The target is a DUF952 domain-containing protein from Acetobacteraceae. Its binding site spans helices, neighboring strands and the loops beside them.

Target sequence: MKKQIVYKILTASEYAALVHDGTFPGSLLDISDGFIHMSTADQVTATVDLYFKGQSGLMLAAIDQEVLGPSLRWEVSRAGQIFPHFYGPLTLAAIIRLSPVTRNREGQVEIISH

Starting binder, a 71-residue minibinder: SEEERKRLTRALLEKAEQSFELLKSGIFTKEEREALRSALISFIKKRIKELEKDDPESAEEFRKLLKEVKN

The predicted pose of the binder on its target:
């Protein structure tokens, strides 16, 4: 059975606040939209390219979607794709793996095993 | 349950250790490192206080990490 992992991209300041508070209410965009924007493994590179262009210090948080429960909804959004939207605060405990955003030689954000 | 609580505790220790490795990695500015170090110290101290009575072995692991983070 395929692992059910979703990803959140965090800035360094967002990660520090998450560690300090134990929870993260979302980026400014997430708060404005009313849910935390997340990505599948296949969506991460495009998300970084489109919304985090030129930024350093980015973190990739891997999250087991079962831990998020029914507040994780799969909704049609940009370009007709289905994206994971999480209607609640992200907790530090929900993250199963955290790593810096790095890219392989092809420019794809590296996804370490699920 | 007790098993779920211990699994959560182990996961939190791993997150703290990973955060410390990230502090050392050089990907952050000085200001970001100082903020994360302060946040990590606060996080670890909370875990020690919560664990020292009921899970002293885990509390000691957090204490060892705290000493390293403060250095």
């Amino acid at each position: 059975m395929k692992k059910q992992i979703v990803y959140k991209i965090l800035t360094a300041s967002e990660y520090a606040a998450l560690v300090h508070d134990g929870t993260f209410p979302g980026s400014l965009l997430d708060i404005s939209d009313g849910f935390i924007h997340m990505s599948t493994a296949d969506q991460v590179t495009a998300t970084v390219d489109l919304y985090f262009k030129g930024q350093s210090g980015l973190m990739l948080a891997a999250i087991d979607q079962e831990v998020l429960g029914p507040s994780l909804r799969w909704e049609v959004s940009r370009a007709g794709q289905i994206f994971p939207h999480f209607y609640g605060p992200l907790t530090l405990a929900a993250i199963i793996r955290l790593s810096p955003v790095t890219r392989n030689r092809e420019g794809q954000v590296e996804i370490i095993s699920h | 349950s007790e098993e779920e609580r211990k699994r959560l505790t182990r996961a939190l220790l791993e997150k703290a250790e990973q955060s410390f490795e990230l502090l050392k990695s050089g990907i952050f500015t000085k200001e970001e490192r100082e903020a994360l170090r302060s946040a990590l110290i606060s996080f670890i101290k909370k875990r020690i206080k919560e664990l020292e009575k009921d899970d002293p072995e885990s509390a000691e692991e957090f204490r060892k990490l705290l000493k390293e983070v403060k250095n």

The binder reaches this site with two helices and their connecting loop. All structures here are modeled, and every binding effect is a prediction rather than a measurement. Each step edits the current lead, initially the starting binder, and is compared with it. Edits are discarded unless stated otherwise.

## Step 1: Leu40 and Phe43

Problem: On the binder's second helix, Leu40 grazes target Val19, and Phe43 rests against target Val19 and Leu92. How would L40D/F43V change predicted engagement?

Solution: It weakens engagement, and the binder's placement becomes uncertain. Adding charge and removing an aromatic ring probably both suit this hydrophobic patch poorly.

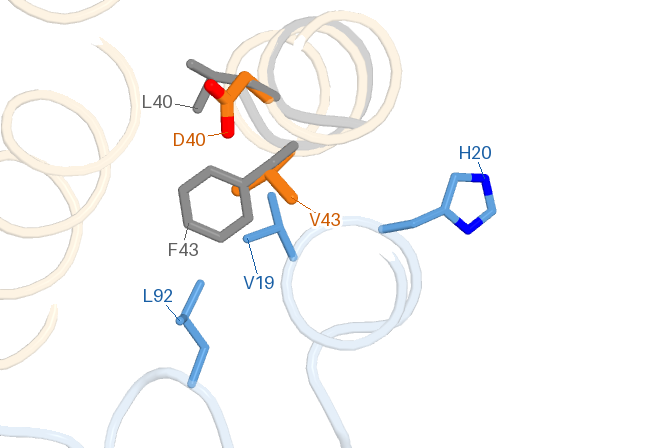
L40D/F43V overlaid on the earlier pose near target Val19, His20 and Leu92, with old side chains gray, new ones orange and target residues blue. Only one of the repeated predictions is pictured each time, with dashes for its possible hydrogen bonds; some don't hold up in repeat predictions, and the text doesn't count them.

## Step 2: Lys15 and Leu36

Problem: Binder Lys15, on the first helix, lies against target Ile95 and Ile96 and hydrogen-bonds to the Ile95 backbone. Second-helix Leu36 meets target Tyr15, Ala16 and Val19. What would you anticipate from K15I/L36Y?

Solution: A predicted decline, with no reliable docking. Isoleucine's side chain cannot hydrogen-bond, and tyrosine may crowd the target helix.

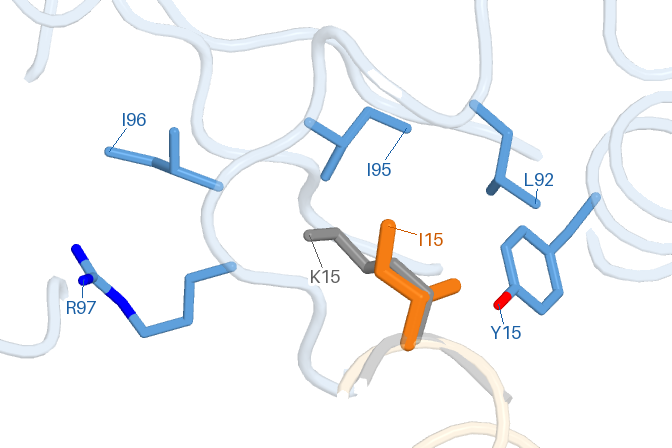
K15I overlaid on the earlier pose near target Ile95 and Ile96.

## Step 3: Glu32

Problem: Binder Glu32, early in the second helix, leans on target Ala12. Is the modeled effect of E32T on affinity positive, negative or null?

Solution: Strongly negative, leaving the pose unresolved. Short, beta-branched threonine may lose the contact or unsettle the helix.

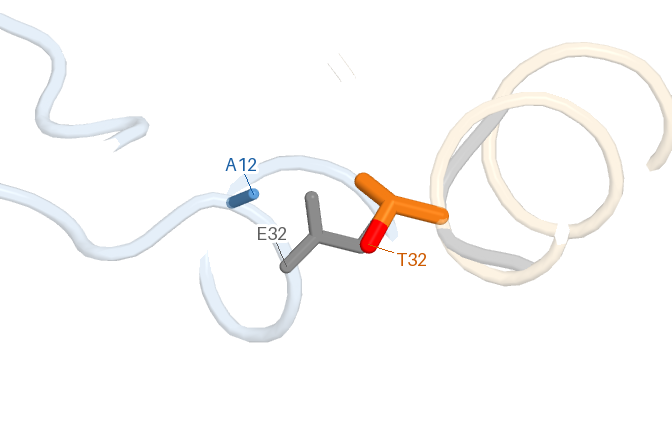
E32T overlaid on the earlier pose beside target Ala12.

## Step 4: Leu22 and Phe28

Problem: The binder's first-helix Leu22 contacts target Met59, Leu98 and Pro100, while its loop residue Phe28 covers target Ala12 and Met59. Would L22Y/F28A hurt binding?

Solution: Yes, it is predicted to hurt, and no dependable complex emerges. Tyrosine may be too bulky, or alanine may leave a cavity.

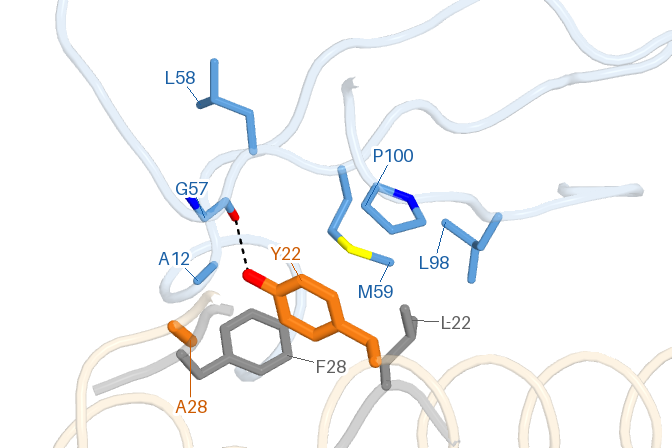
L22Y/F28A with target Ala12, Met59, Leu98 and Pro100.

## Step 5: Lys15 and Ile27

Problem: Binder Lys15 bonds to the backbone of target Ile95, and Ile27 in the binder's loop touches target Pro100. How would K15Y/I27V alter modeled engagement?

Solution: It weakens engagement, and the placement is doubtful. Losing lysine's flexible hydrogen-bond donor may again matter, though valine also shortens the loop's reach.

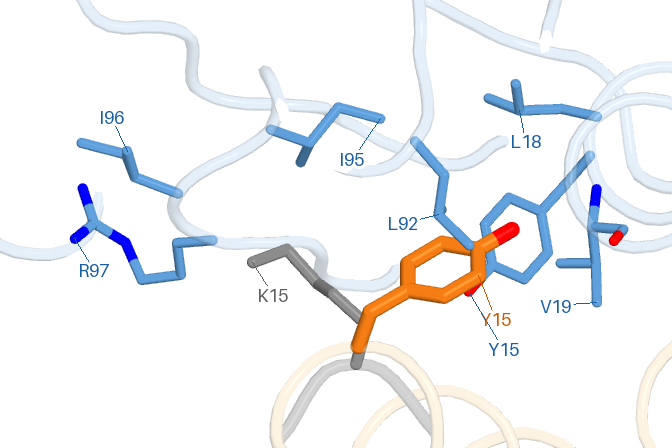
K15Y overlaid on the earlier pose near target Leu92, Ile95 and Ile96.

## Step 6: Glu32 and Phe43

Problem: Binder Glu32 adjoins target Ala12, and binder Phe43 covers target Val19 and Leu92. What would you expect from E32F/F43M?

Solution: A computed decline, without a settled binding mode. Phenylalanine removes a potentially useful charge, while flexible methionine may replace a flat ring poorly.

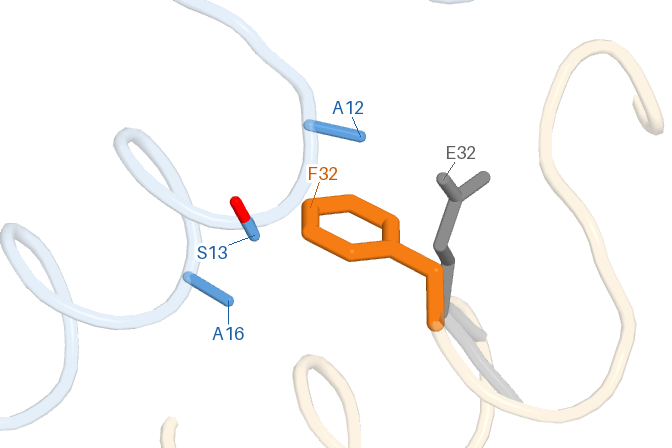
E32F overlaid on the earlier pose near target Ala12, Ser13 and Ala16.

## Step 7: Glu32 and Ala35

Problem: Binder Glu32 meets target Ala12, and a turn later Ala35 brushes target Ala16. Is the predicted effect of E32V/A35H positive, negative or null?

Solution: Negative, with the docking unclear. Valine is beta-branched like threonine, and histidine may need more room than the facing helices allow.

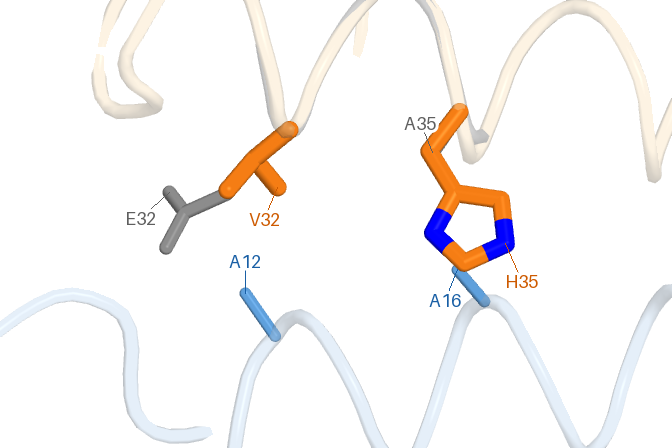
E32V/A35H overlaid on the earlier pose beside target Ala12 and Ala16.

## Step 8: Leu12 and Leu36

Problem: The binder's first-helix Leu12 touches target Ala93, and its Leu36 nestles among target Tyr15, Ala16 and Val19. Would L12F/L36F help or hurt?

Solution: It is predicted to hurt, and the pose becomes unreliable. Rings may overfill spaces that fit leucine.

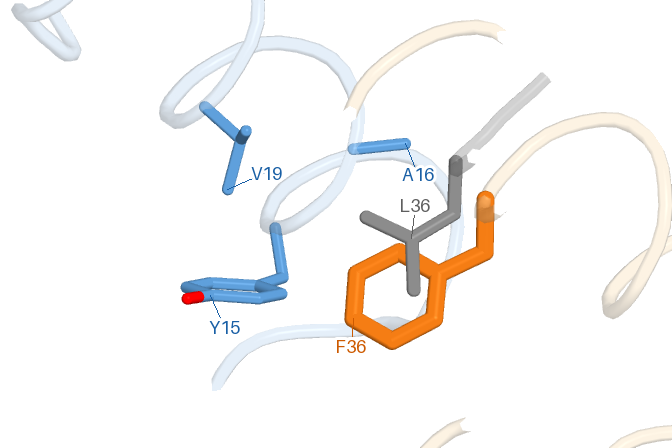
L36F with target Tyr15, Ala16 and Val19.

## Step 9: Leu12 and Leu40

Problem: Binder Leu12 sits against target Ala93, while binder Leu40 skims target Val19. How would L12F/L40Y change computed engagement?

Solution: It weakens engagement greatly, leaving no trustworthy placement. Both L12F variants decline, but each carries another new ring, so the cause remains open.

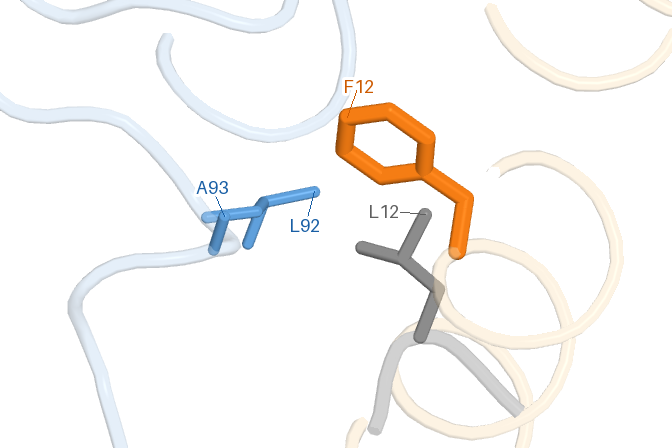
L12F beside target Leu92 and Ala93.

## Step 10: Ser19 and Lys46

Problem: The binder's first-helix Ser19 hydrogen-bonds to target Tyr15, and its second-helix Lys46 only grazes target His20. What would you anticipate from S19A/K46R?

Solution: A large predicted improvement, making this the current lead. Binder Ala19 lightly touches target Tyr15 and Val19, and Arg46 hydrogen-bonds to the target's His20 backbone. Alanine favors helices and may suit the nonpolar surroundings, while arginine's longer reach plausibly secures the site's edge. Their contributions cannot be separated.

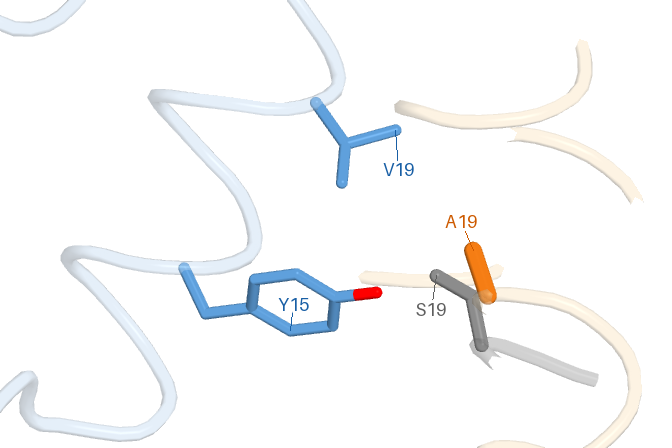
S19A with target Tyr15 and Val19.

## Step 11: Gln18 and Ala35

Problem: In this lead, first-helix Gln18 brushes target Tyr15 and Leu98, and binder Ala35 brushes target Ala16. Is the modeled effect of Q18V/A35V positive, negative or null?

Solution: Strongly negative. Binder Val18 settles against target Leu98, and Val35 still only skims target Ala16. These contacts do not explain the loss, but valine is a poor helix former and lacks glutamine's hydrogen-bonding amide.

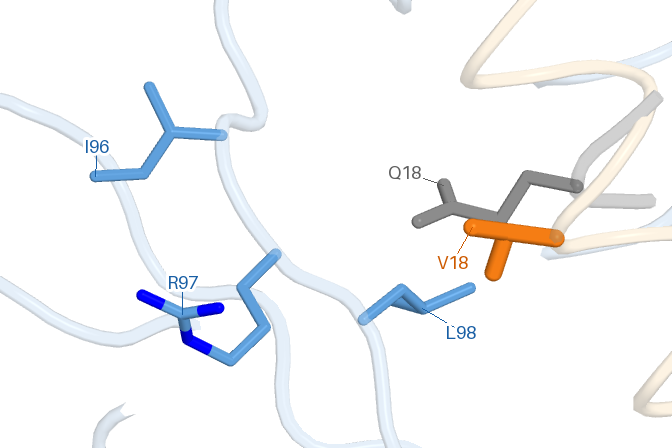
Q18V beside target Ile96, Arg97 and Leu98.

## Step 12: Ala19

Problem: Binder Ala19 makes light contact with target Tyr15 and Val19. Would A19L hurt binding?

Solution: Yes, it is predicted to hurt badly, and the docking loses definition. A space that accepts serine or alanine is probably too tight for leucine.

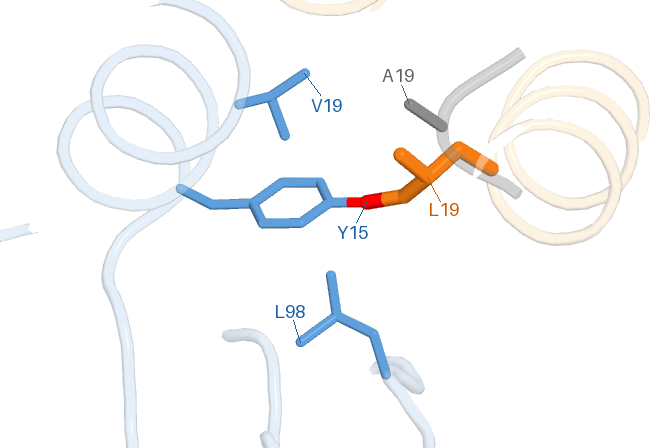
A19L with target Tyr15, Val19 and Leu98.

## Step 13: Arg33

Problem: Arg33, on the binder's second helix, has no consistent target contact. How would R33A change predicted engagement?

Solution: It strengthens engagement and joins the current lead. Ala33 also stays clear of the target, but binder Phe28 gains contact with target Tyr15. The benefit is probably indirect, perhaps through a better-seated loop.

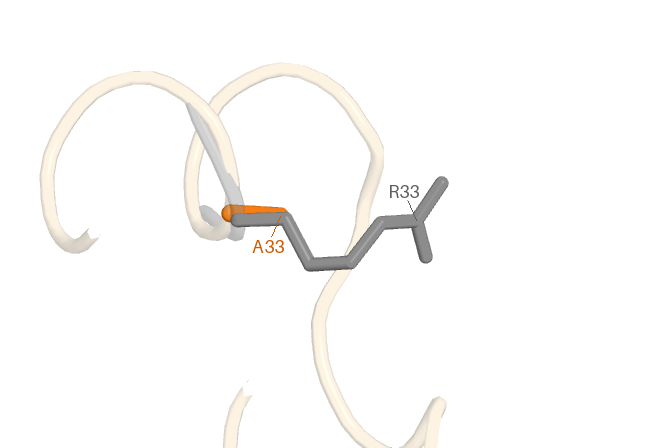
R33A, with no target residue near enough to draw.

## Step 14: Phe28 and Glu32

Problem: Binder Phe28 now spans target Ala12, Tyr15 and Met59, and binder Glu32 adjoins target Ala12. What would you expect from F28V/E32R?

Solution: A steep predicted decline, with the placement uncertain. Valine probably cannot fill the ring's space, and arginine reverses the charge at position 32.

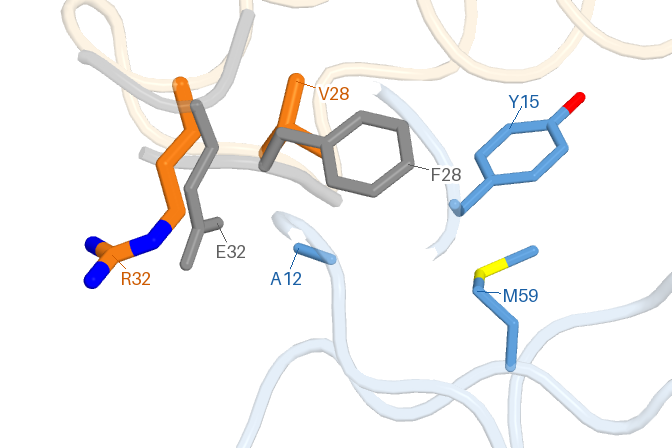
F28V/E32R overlaid on the earlier pose near target Ala12, Tyr15 and Met59.

## Step 15: Phe28 and Ala39

Problem: Binder Phe28 covers target Ala12, Tyr15 and Met59, while second-helix Ala39 fits against target Val19 and His20. Is the computed effect of F28R/A39M positive, negative or null?

Solution: Strongly negative, and no convincing complex forms. Arginine brings charge to a largely nonpolar patch, and methionine may wedge the facing helices apart.

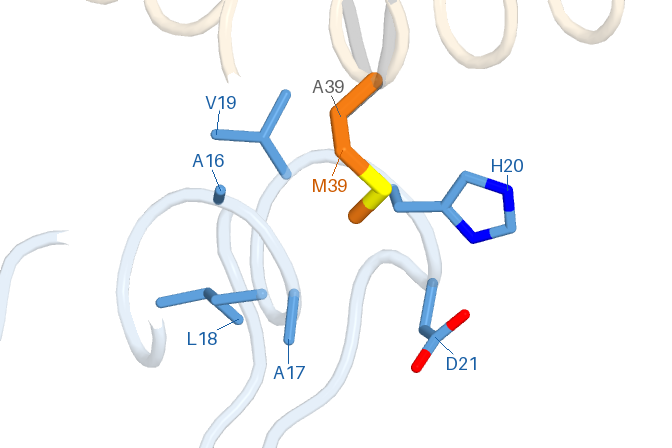
A39M overlaid on the earlier pose near target Ala16, Val19 and His20.

## Step 16: Arg10 and Gln18

Problem: The binder's first-helix Arg10 makes no lasting target contact. Its Gln18 now lies against target Leu98 and hydrogen-bonds to that residue's backbone. Would R10K/Q18S help or hurt?

Solution: It is predicted to hurt. Neither Lys10 nor Ser18 holds a target contact, and serine is probably too short to reach the strand.

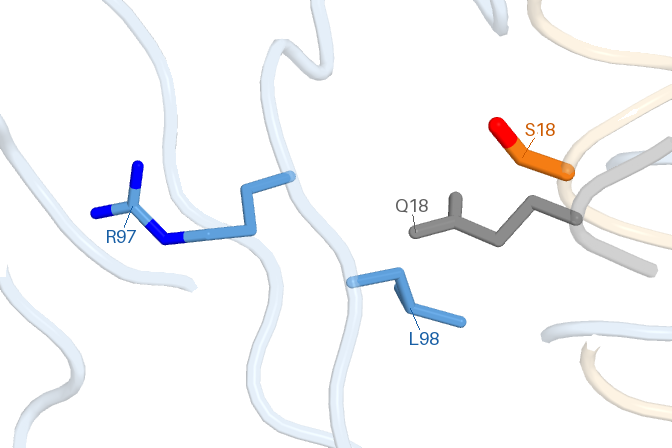
Q18S, from R10K/Q18S, beside target Arg97 and Leu98.

## Step 17: Gln18

Problem: Binder Gln18 touches target Leu98 and bonds to its backbone. How would Q18S alone change modeled engagement?

Solution: It weakens engagement, and Ser18 again loses touch with the target. This edit suffices for a decline without R10K, suggesting that the position needs length as well as polarity.

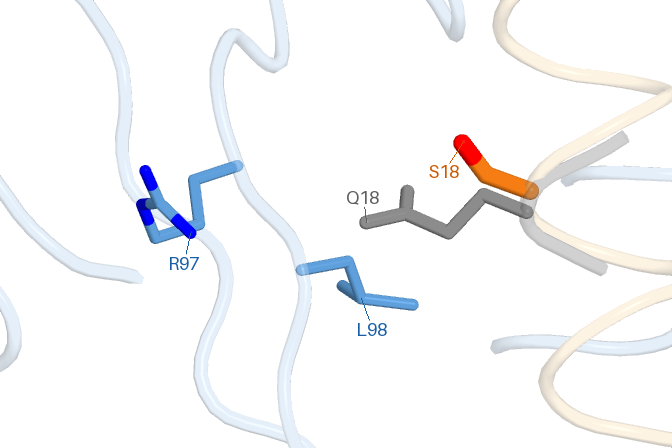
Q18S alone, with target Arg97 and Leu98.

## Step 18: Leu13 and Leu22

Problem: On the binder's first helix, Leu13 has no regular target contact, and Leu22 now rests against target Tyr15 and Met59. What would you anticipate from L13F/L22N?

Solution: A large predicted improvement, and both edits enter the current lead. Binder Asn22 keeps those contacts and adds hydrogen bonds to target Tyr15 and the Leu98 backbone. Binder Ile27 and Phe28 reach target Gly57, while Gln18 loses its packing against target Leu98. Asparagine's compact amide plausibly satisfies polar groups that leucine cannot. Phe13 stays off the target but may contribute through the binder's fold, so neither edit earns sole credit.

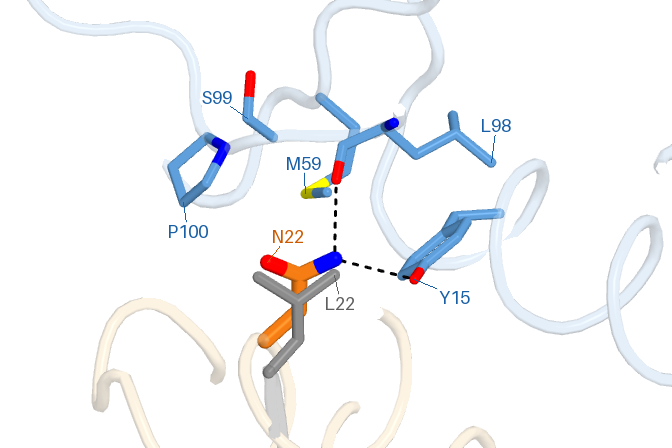
L22N with target Tyr15, Met59, Leu98 and Pro100.

## Step 19: Ile27 and Phe43

Problem: Binder Ile27 touches target Gly57 and Pro100, and binder Phe43 covers target Val19 and Leu92. Is the predicted effect of I27L/F43Y positive, negative or null?

Solution: Negative. Binder Leu27 keeps target Pro100 but loses Gly57, while Tyr43 retains phenylalanine's contacts. The altered loop fit or a hydroxyl beside a hydrophobic patch could be responsible.

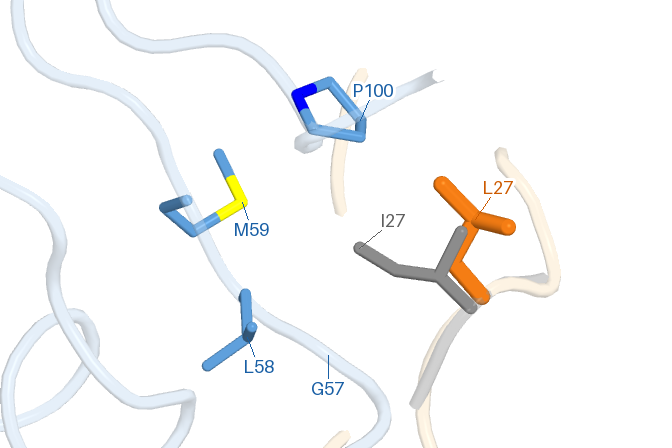
I27L with target Gly57, Met59 and Pro100.

## What this target wants

The best design comes from step 18 and carries L13F/S19A/L22N/R33A/K46R. Its modeled interface is confident, and it is predicted to bind far better than the starting binder.

Final sequence: SEEERKRLTRALFEKAEQAFENLKSGIFTKEEAEALRSALISFIKRRIKELEKDDPESAEEFRKLLKEVKN

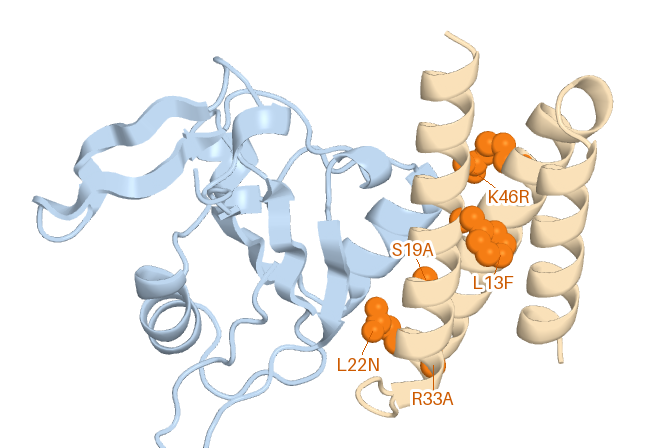
The final complex, with the target pale blue, the binder pale orange and side chains changed from the start as orange spheres.

The predictions favor polar side chains that reach the target's backbone: binder Lys15 to target Ile95 and Ile96, Gln18 and Asn22 to target Leu98, and Arg46 to target His20. Binder Asn22 also bonds to target Tyr15.

They favor closely fitted hydrophobic groups elsewhere. In the binder's loop, Phe28 covers target Ala12, Tyr15, Gly57 and Met59, and Ile27 meets target Gly57 and Pro100. Binder Leu36, Ala39, Leu40 and Phe43 surround target Val19, while binder Leu12 touches target Ala93. Small residues appear to suit binder positions 19, 35 and 39, and alanine is preferred to arginine at 33.

The clearest edits to avoid in the binder are leucine at 19, serine at 18 and threonine at 32, where every variant lacking glutamate fares worse. Paired edits also caution against rings at 12, 36 or 40 and against replacing Lys15, Ile27, Phe28 or Phe43, although none of those effects is isolated.